# Nanobody swaps at the interface with a Bacteroides DUF4325 protein

The target is a DUF4325 domain-containing protein from Bacteroides.

Target sequence: MKNVVLLKDILKDNQYPEAGVLLFKIAKEAIDNGETLILNMCEVESVPTVFMNTSFGELIASYGVEKTKKVFLFKSITKAQVQRIRKYFADYENIVMKKD

Starting nanobody, numbered sequentially along the chain: QVQLQESGGGLVQAGGSLRLSCAASGSGFRIGYAGWYRQAPGKQRELVAHSFSSGRTVYADSVKGRFTISRDNAKNTVYLQMNSLKPEDTAVYYCNAILKRSSGTYKDYWGQGTQVTVSS

In silico complex, binder last:
Amino acid sequence: MKNVVLLKDILKDNQYPEAGVLLFKIAKEAIDNGETLILNMCEVESVPTVFMNTSFGELIASYGVEKTKKVFLFKSITKAQVQRIRKYFADYENIVMKKD
Amino acid sequence: QVQLQESGGGLVQAGGSLRLSCAASGSGFRIGYAGWYRQAPGKQRELVAHSFSSGRTVYADSVKGRFTISRDNAKNTVYLQMNSLKPEDTAVYYCNAILKRSSGTYKDYWGQGTQVTVSS
Repeated sequence: MKNVVLLKDILKDNQYPEAGVLLFKIAKEAIDNGETLILNMCEVESVPTVFMNTSFGELIASYGVEKTKKVFLFKSITKAQVQRIRKYFADYENIVMKKD
Repeated sequence: QVQLQESGGGLVQAGGSLRLSCAASGSGFRIGYAGWYRQAPGKQRELVAHSFSSGRTVYADSVKGRFTISRDNAKNTVYLQMNSLKPEDTAVYYCNAILKRSSGTYKDYWGQGTQVTVSS
């Protein structure tokens, strides 16, 4: 069963750190159940780093980069947002790769 | 209209037990994530236990072996069994749940809190 998250509603209803924690809890549910999330980005203007730290960052710390990437299927996302999110994941991977 | 209501708090002697309940009222949803948090006066709210619909549970180190989170999905209720209570467990306990509606919407809910007081 596919699960849809309207990111605008999470961001509208919460401050950025708390919105990130909410997405983390939802995504952890999906990962634990072997499901994916459709993250619908309609009407989302920006994806602040604080939000990404408490959502994607915490998921990467818990599951690794690959599992975290696989849980999300983005819809209605702009090219600029794609680049920003890709850079976030790539920067995290570079930090992990340098750690010996 | 969904509401979370905690119950089962109260005054108990050290070494005693309490069972907290968190009932979600309403229909048209499933409980996904559920968790218990606590806050003592002047302190930050802290995690006590998480329960995921997969059956996975996570406990704070300070309560492992003493507290057990469980759920009854048919009753839309989450429980926290607290054994071997200590004075440092004294706090207001909050239920947190993320509900998934059939529309695909996720929403975060918090209860009002229930006081647990552990006397020596």

All structures and outcomes are computed rather than measured, with each effect drawn from a comparison of predicted interfaces.

## CDR1 and CDR2 along the target helix

G32F, in the binder's CDR1, is predicted to impair binding. Gly32 only grazes target Glu29, and with phenylalanine in its place the binder cannot be positioned reliably. The site may lack room for a ring, or the loop may need glycine's flexibility. The starting design remains the parent.

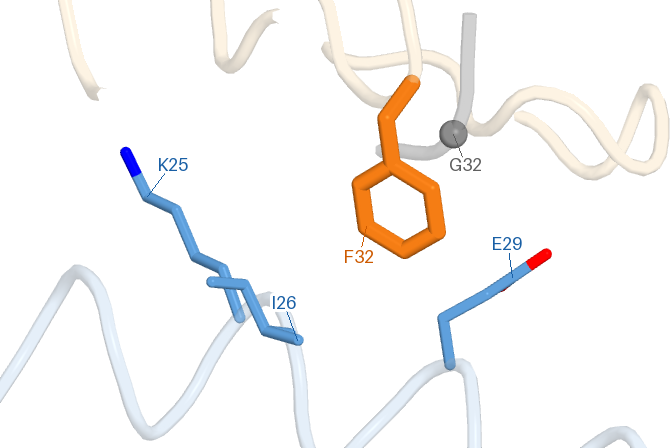
G32F near target Lys25, Ile26 and Glu29, with the old side chain gray, the new one orange and target residues blue. Only one of the repeated predictions is pictured each time, with dashes for its possible hydrogen bonds; only those that persist from model to model count as bonds in the text.

With G32H, the modelled interaction also gets weaker. Histidine is more polar than phenylalanine, yet its placement beside target Glu29 is likewise uncertain, which suggests a problem of size or backbone shape.

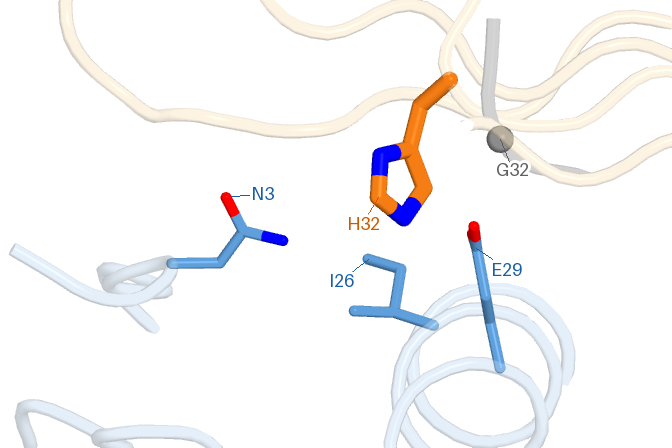
G32H with target Asn3, Ile26 and Glu29.

F52Y, in CDR2, increases predicted affinity. Binder Phe52 rests against target Lys28 and Glu29, and Tyr52 keeps these contacts while also reaching Lys25. A ring tipped with a hydroxyl plausibly suits this charged helix face, since it can lie along the side-chain stems while tolerating their polar ends. This variant becomes the parent.

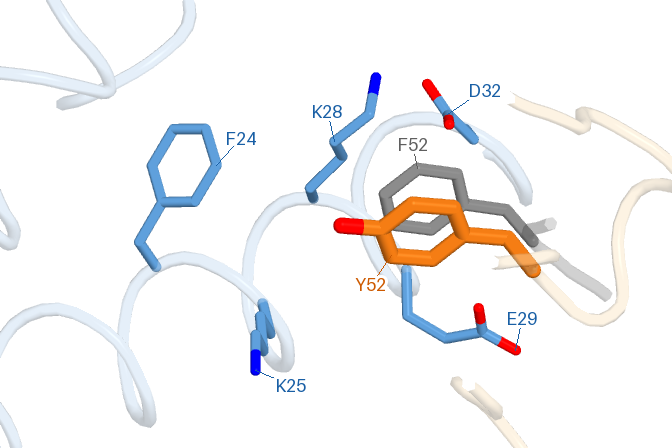
F52Y with target Phe24, Lys25, Lys28, Glu29 and Asp32.

The neighbouring swap, S53H, is expected to give a much weaker binder. Ser53 hydrogen-bonds to target Glu29 through both backbone and side chain, and also to target Asn33. The variant has no dependable pose, but a bulky imidazole seems unlikely to reproduce these short-range bonds.

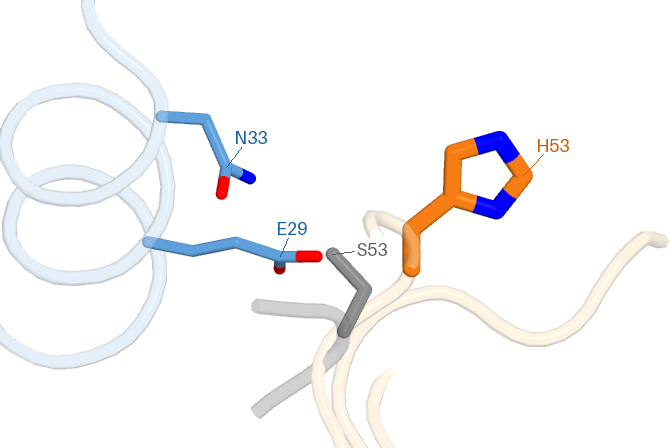
S53H with target Glu29 and Asn33.

Predicted affinity decreases sharply with G32K in CDR1. Lysine could in principle turn glycine's glancing contact with target Glu29 into a salt bridge, but no convincing complex emerges. A complementary charge apparently does not compensate for losing glycine.

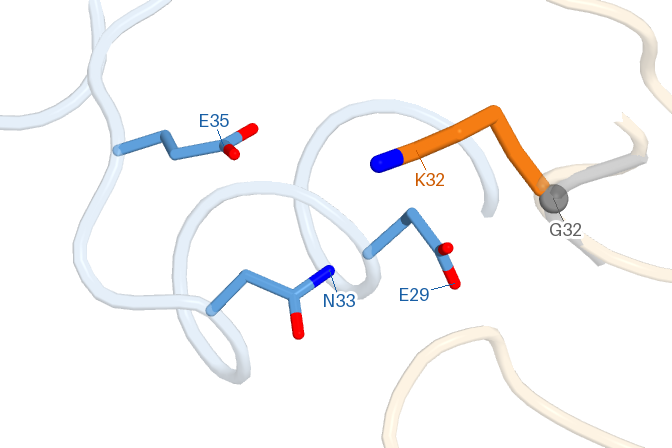
G32K laid onto the parent's pose, with target Glu29, Asn33 and Glu35.

## CDR3 at the helix's hydrophobic patch

I98V leaves predicted affinity essentially unchanged. Binder Ile98 sits against target Leu22, Lys25 and Ile26, whereas valine, one carbon smaller, retains only Leu22 and Lys25. The reach from this position to Ile26 therefore seems to contribute little. The parent keeps Ile98.

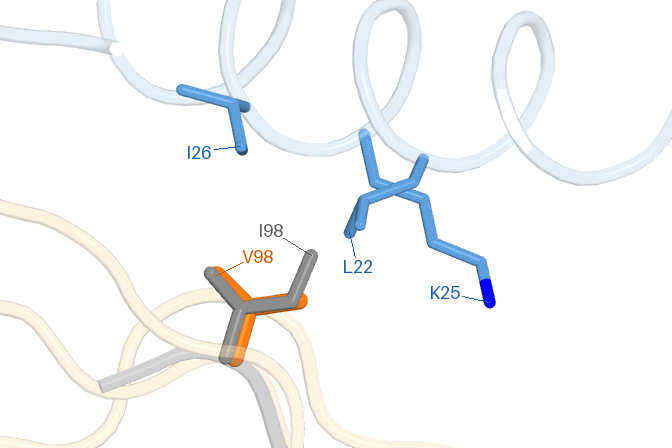
I98V with target Leu22, Lys25 and Ile26.

## Around target Lys25 and Glu29

In CDR1, G32D makes the modelled interaction much weaker. It puts a carboxylate where glycine brushes target Glu29, and the binding arrangement becomes unclear. Repulsion may contribute, but lysine fares badly too, so a need for glycine itself better explains the series.

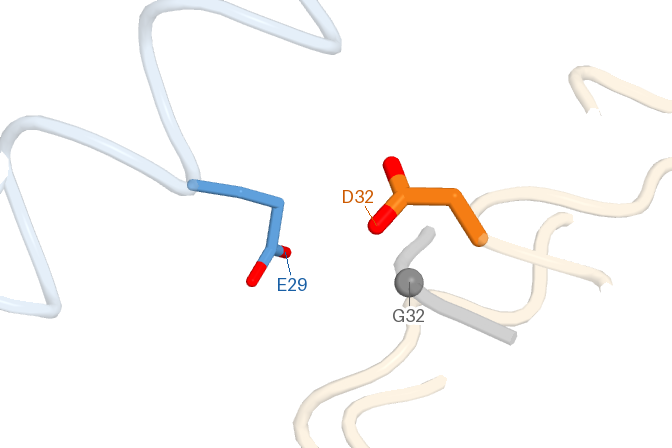
G32D beside target Glu29.

S53R, in CDR2, is predicted to impair binding severely. Serine's hydrogen bonds to target Glu29 and Asn33 give way to an unresolved interface. Although arginine often pairs well with glutamate, it is probably too long for this site.

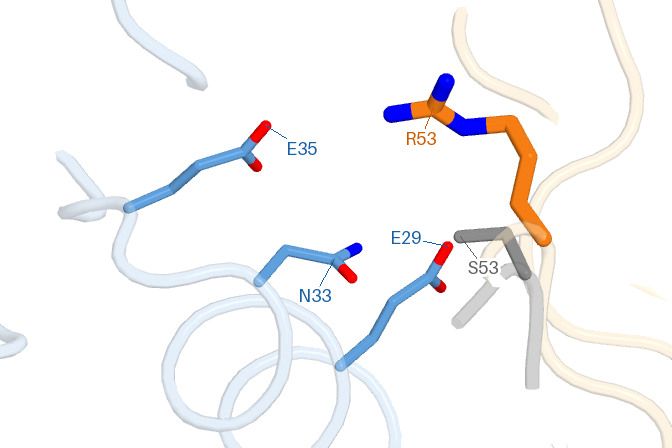
S53R with target Glu29, Asn33 and Glu35.

The CDR1 variant Y33D is expected to be a far weaker binder. The parent's Tyr33 lies against target Lys25, while the aspartate variant cannot be placed with confidence. The ring's broad surface appears more useful here than a possible charge pair with the lysine.

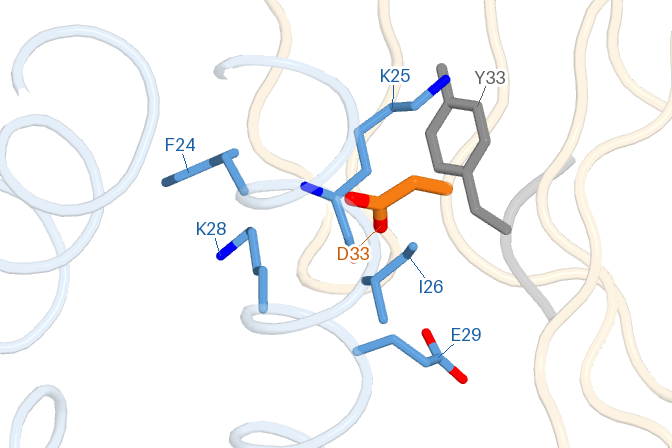
Y33D with target Phe24, Lys25, Ile26, Lys28 and Glu29.

## CDR3 between helix and strand

Y106R decreases predicted affinity. Binder Tyr106 nestles against target Asn3, Ile26 and Leu37, and no trustworthy arrangement is found for arginine. A flexible, charged side chain is probably a poor substitute for a ring on this partly hydrophobic surface.

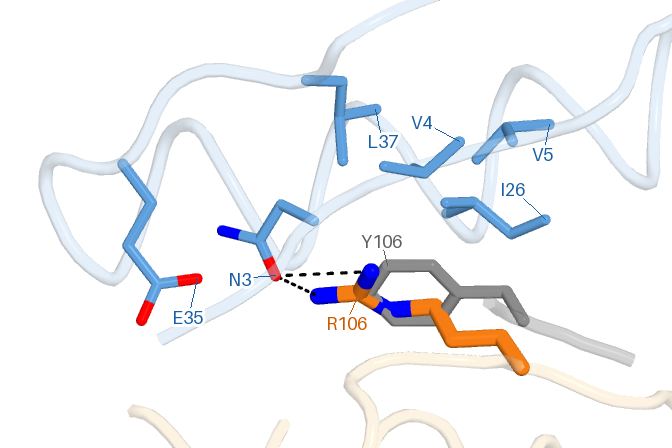
Y106R with target Asn3, Val4, Val5, Ile26, Glu35 and Leu37.

## The charged face of the helix

With S53N in CDR2, the modelled interaction gets much weaker. Asparagine can form hydrogen bonds, yet no reliable pose shows it taking over serine's bonds to target Glu29 and Asn33. Together with histidine and arginine, this suggests that small size matters here as well as polarity.

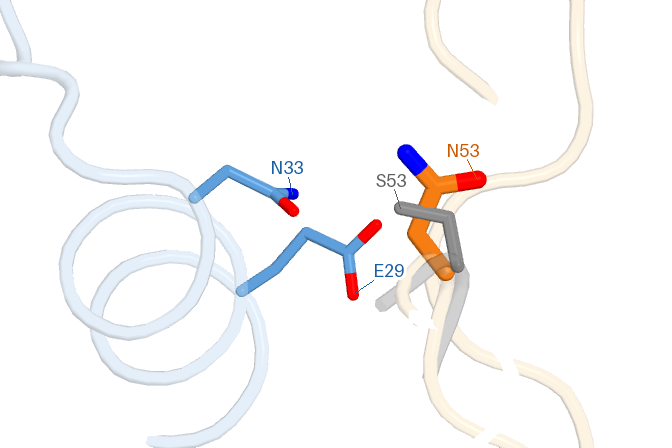
S53N laid onto the parent's pose, with target Glu29 and Asn33.

Y33Q, in CDR1, is predicted to impair binding. It removes the ring that rests on target Lys25, and glutamine's own contacts remain uncertain. Since neutral and acidic replacements both fall short, lost aromatic packing is the likely common cause.

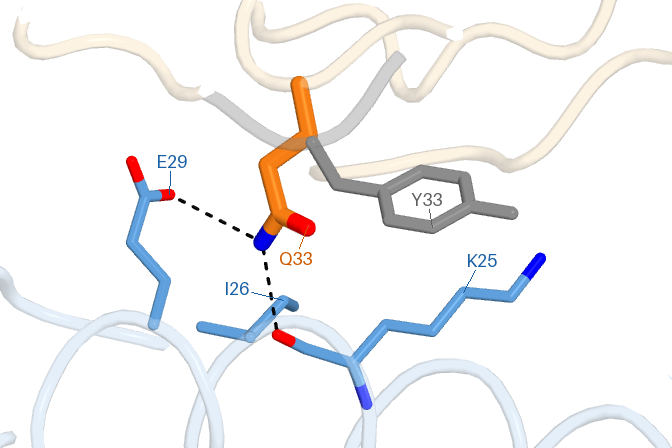
Y33Q with target Lys25, Ile26 and Glu29.

The CDR2 variant R56S is expected to be a stronger binder. Arg56 forms a salt bridge with target Asp32, but also presses against the like-charged target Lys28. Ser56 gives up the bridge and hardly meets Lys28, so relief from repulsion may outweigh the lost pairing. R56S joins F52Y in the parent.

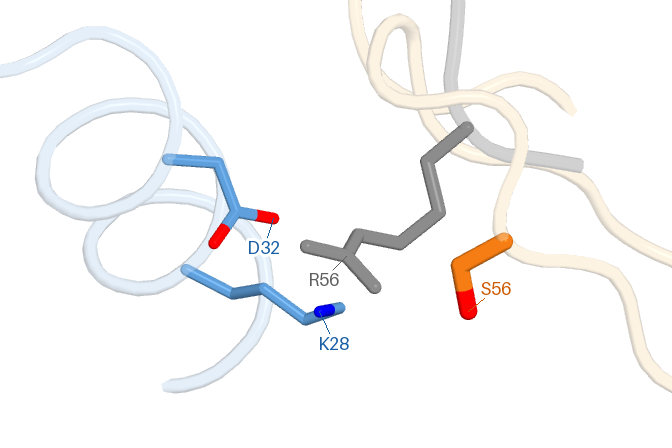
R56S with target Lys28 and Asp32.

## The CDR3 loop

S103G makes the modelled interaction stronger. Neither serine nor glycine at this binder position holds a lasting contact with the target, so the visible changes lie elsewhere in CDR3. Binder Thr105 now leans on target Asn3 and hydrogen-bonds to the backbone of Val4, and binder Tyr106 gains contact with target Ala30. Meanwhile, binder Lys100 loses a salt bridge to target Glu35.

Glycine allows backbone angles that other residues disfavor, and may let the loop settle closer to the target's N-terminal strand. The swap is carried forward, making the parent F52Y/R56S/S103G.

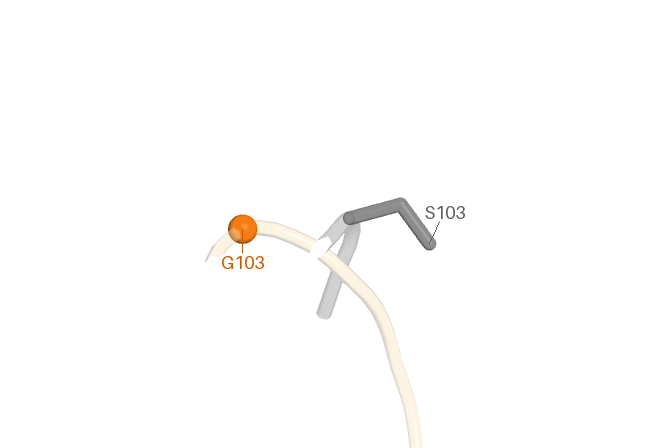
S103G, with no target residue near enough to be drawn.

## CDR1 and CDR3 around target Glu29 and Glu35

On this parent, G32F greatly decreases predicted affinity. Where glycine skims target Glu29, phenylalanine packs against Ile26 and Glu29, and the binder shifts. Binder Tyr52 gains a hydrogen bond to the backbone of target Lys25, and binder Ser54 gains bonds to target Glu29.

However, binder Arg30 loses its salt bridge to target Glu35. Hydrogen bonds also disappear between the binder's Tyr33 backbone and target Glu29, and between framework Tyr37 and target Lys25. The ring seems to fit only by displacing more valuable interactions.

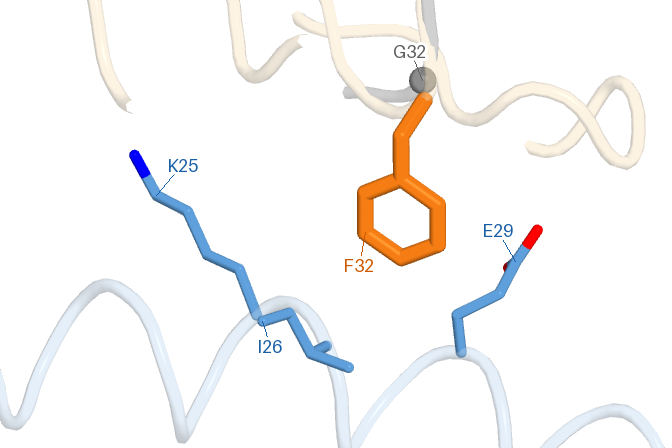
G32F with the parent laid onto the new pose, showing target Lys25, Ile26 and Glu29.

Y106W, in CDR3, is predicted to impair binding substantially. In this parent, Tyr106 contacts target Asn3, Ile26, Glu29, Ala30, Glu35 and Leu37, and hydrogen-bonds to Glu35. Tryptophan retains only Ile26. Binder Thr105 moves its packing from target Asn3 to Val4, and binder Tyr37 loses its bond to target Lys25. The site apparently suits tyrosine's shape and hydroxyl better than a larger aromatic ring.

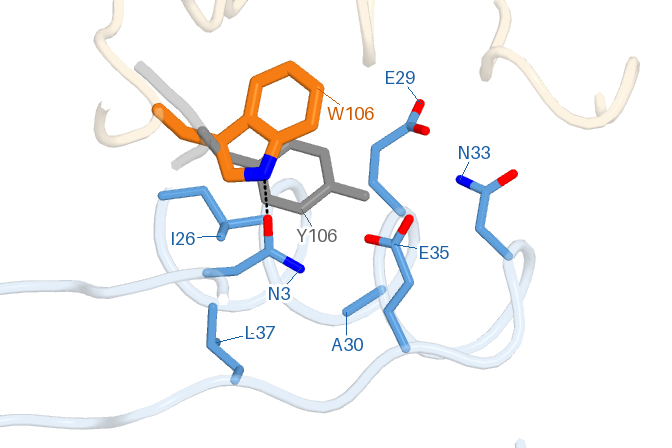
Y106W with target Asn3, Ile26, Glu29, Ala30, Asn33, Glu35 and Leu37.

R30K, in CDR1, is expected to yield a much weaker binder. Arg30 forms salt bridges with target Glu29 and Glu35, whereas lysine makes no persistent contact despite having the same charge. Binder Thr105 also loses its contacts with target Asn3 and Val4, and binder Tyr106 loses target Ala30. Arginine's longer reach and broad guanidinium group probably let it span the glutamates, which may also steady CDR3.

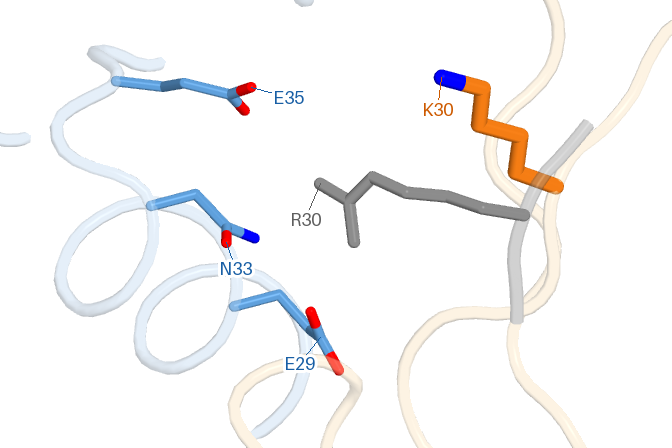
R30K with target Glu29, Asn33 and Glu35.

## The whole interface

The best design overall is F52Y/R56S/S103G, which is predicted to bind far more strongly than the starting nanobody.

Final sequence: QVQLQESGGGLVQAGGSLRLSCAASGSGFRIGYAGWYRQAPGKQRELVAHSYSSGSTVYADSVKGRFTISRDNAKNTVYLQMNSLKPEDTAVYYCNAILKRSGGTYKDYWGQGTQVTVSS

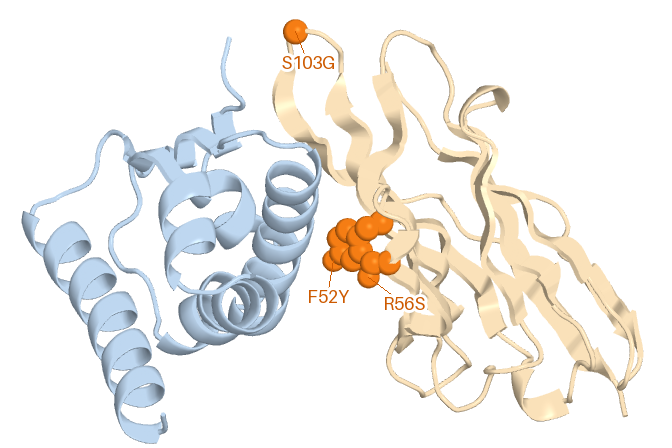
The final complex, with the target pale blue, the binder pale orange and side chains that differ from the start as orange spheres.

The predictions favor a binder that covers the target helix from Leu22 to Asp32 and extends to the nearby N-terminal strand. Around target Glu29 and Glu35, they favor arginine at binder position 30 for salt bridges, a small hydrogen-bonding serine at 53, and glycine at 32. Tyrosines at binder positions 33, 52 and 106 supply much of the packing, while either isoleucine or valine serves at 98. Binder Tyr37 and Asn96 hydrogen-bond to target Lys25, although no swap tests them directly.

Smaller residues are favored at the margins: serine at binder position 56 avoids a positive charge beside target Lys28, and glycine at 103 appears to help Thr105 and Tyr106 engage. The predictions argue against adding a side chain at 32, enlarging Ser53, or trading the rings at 33 and 106 for flexible polar groups. They also disfavor the seemingly conservative R30K and Y106W, at sites where side-chain shape appears to matter as much as chemical class.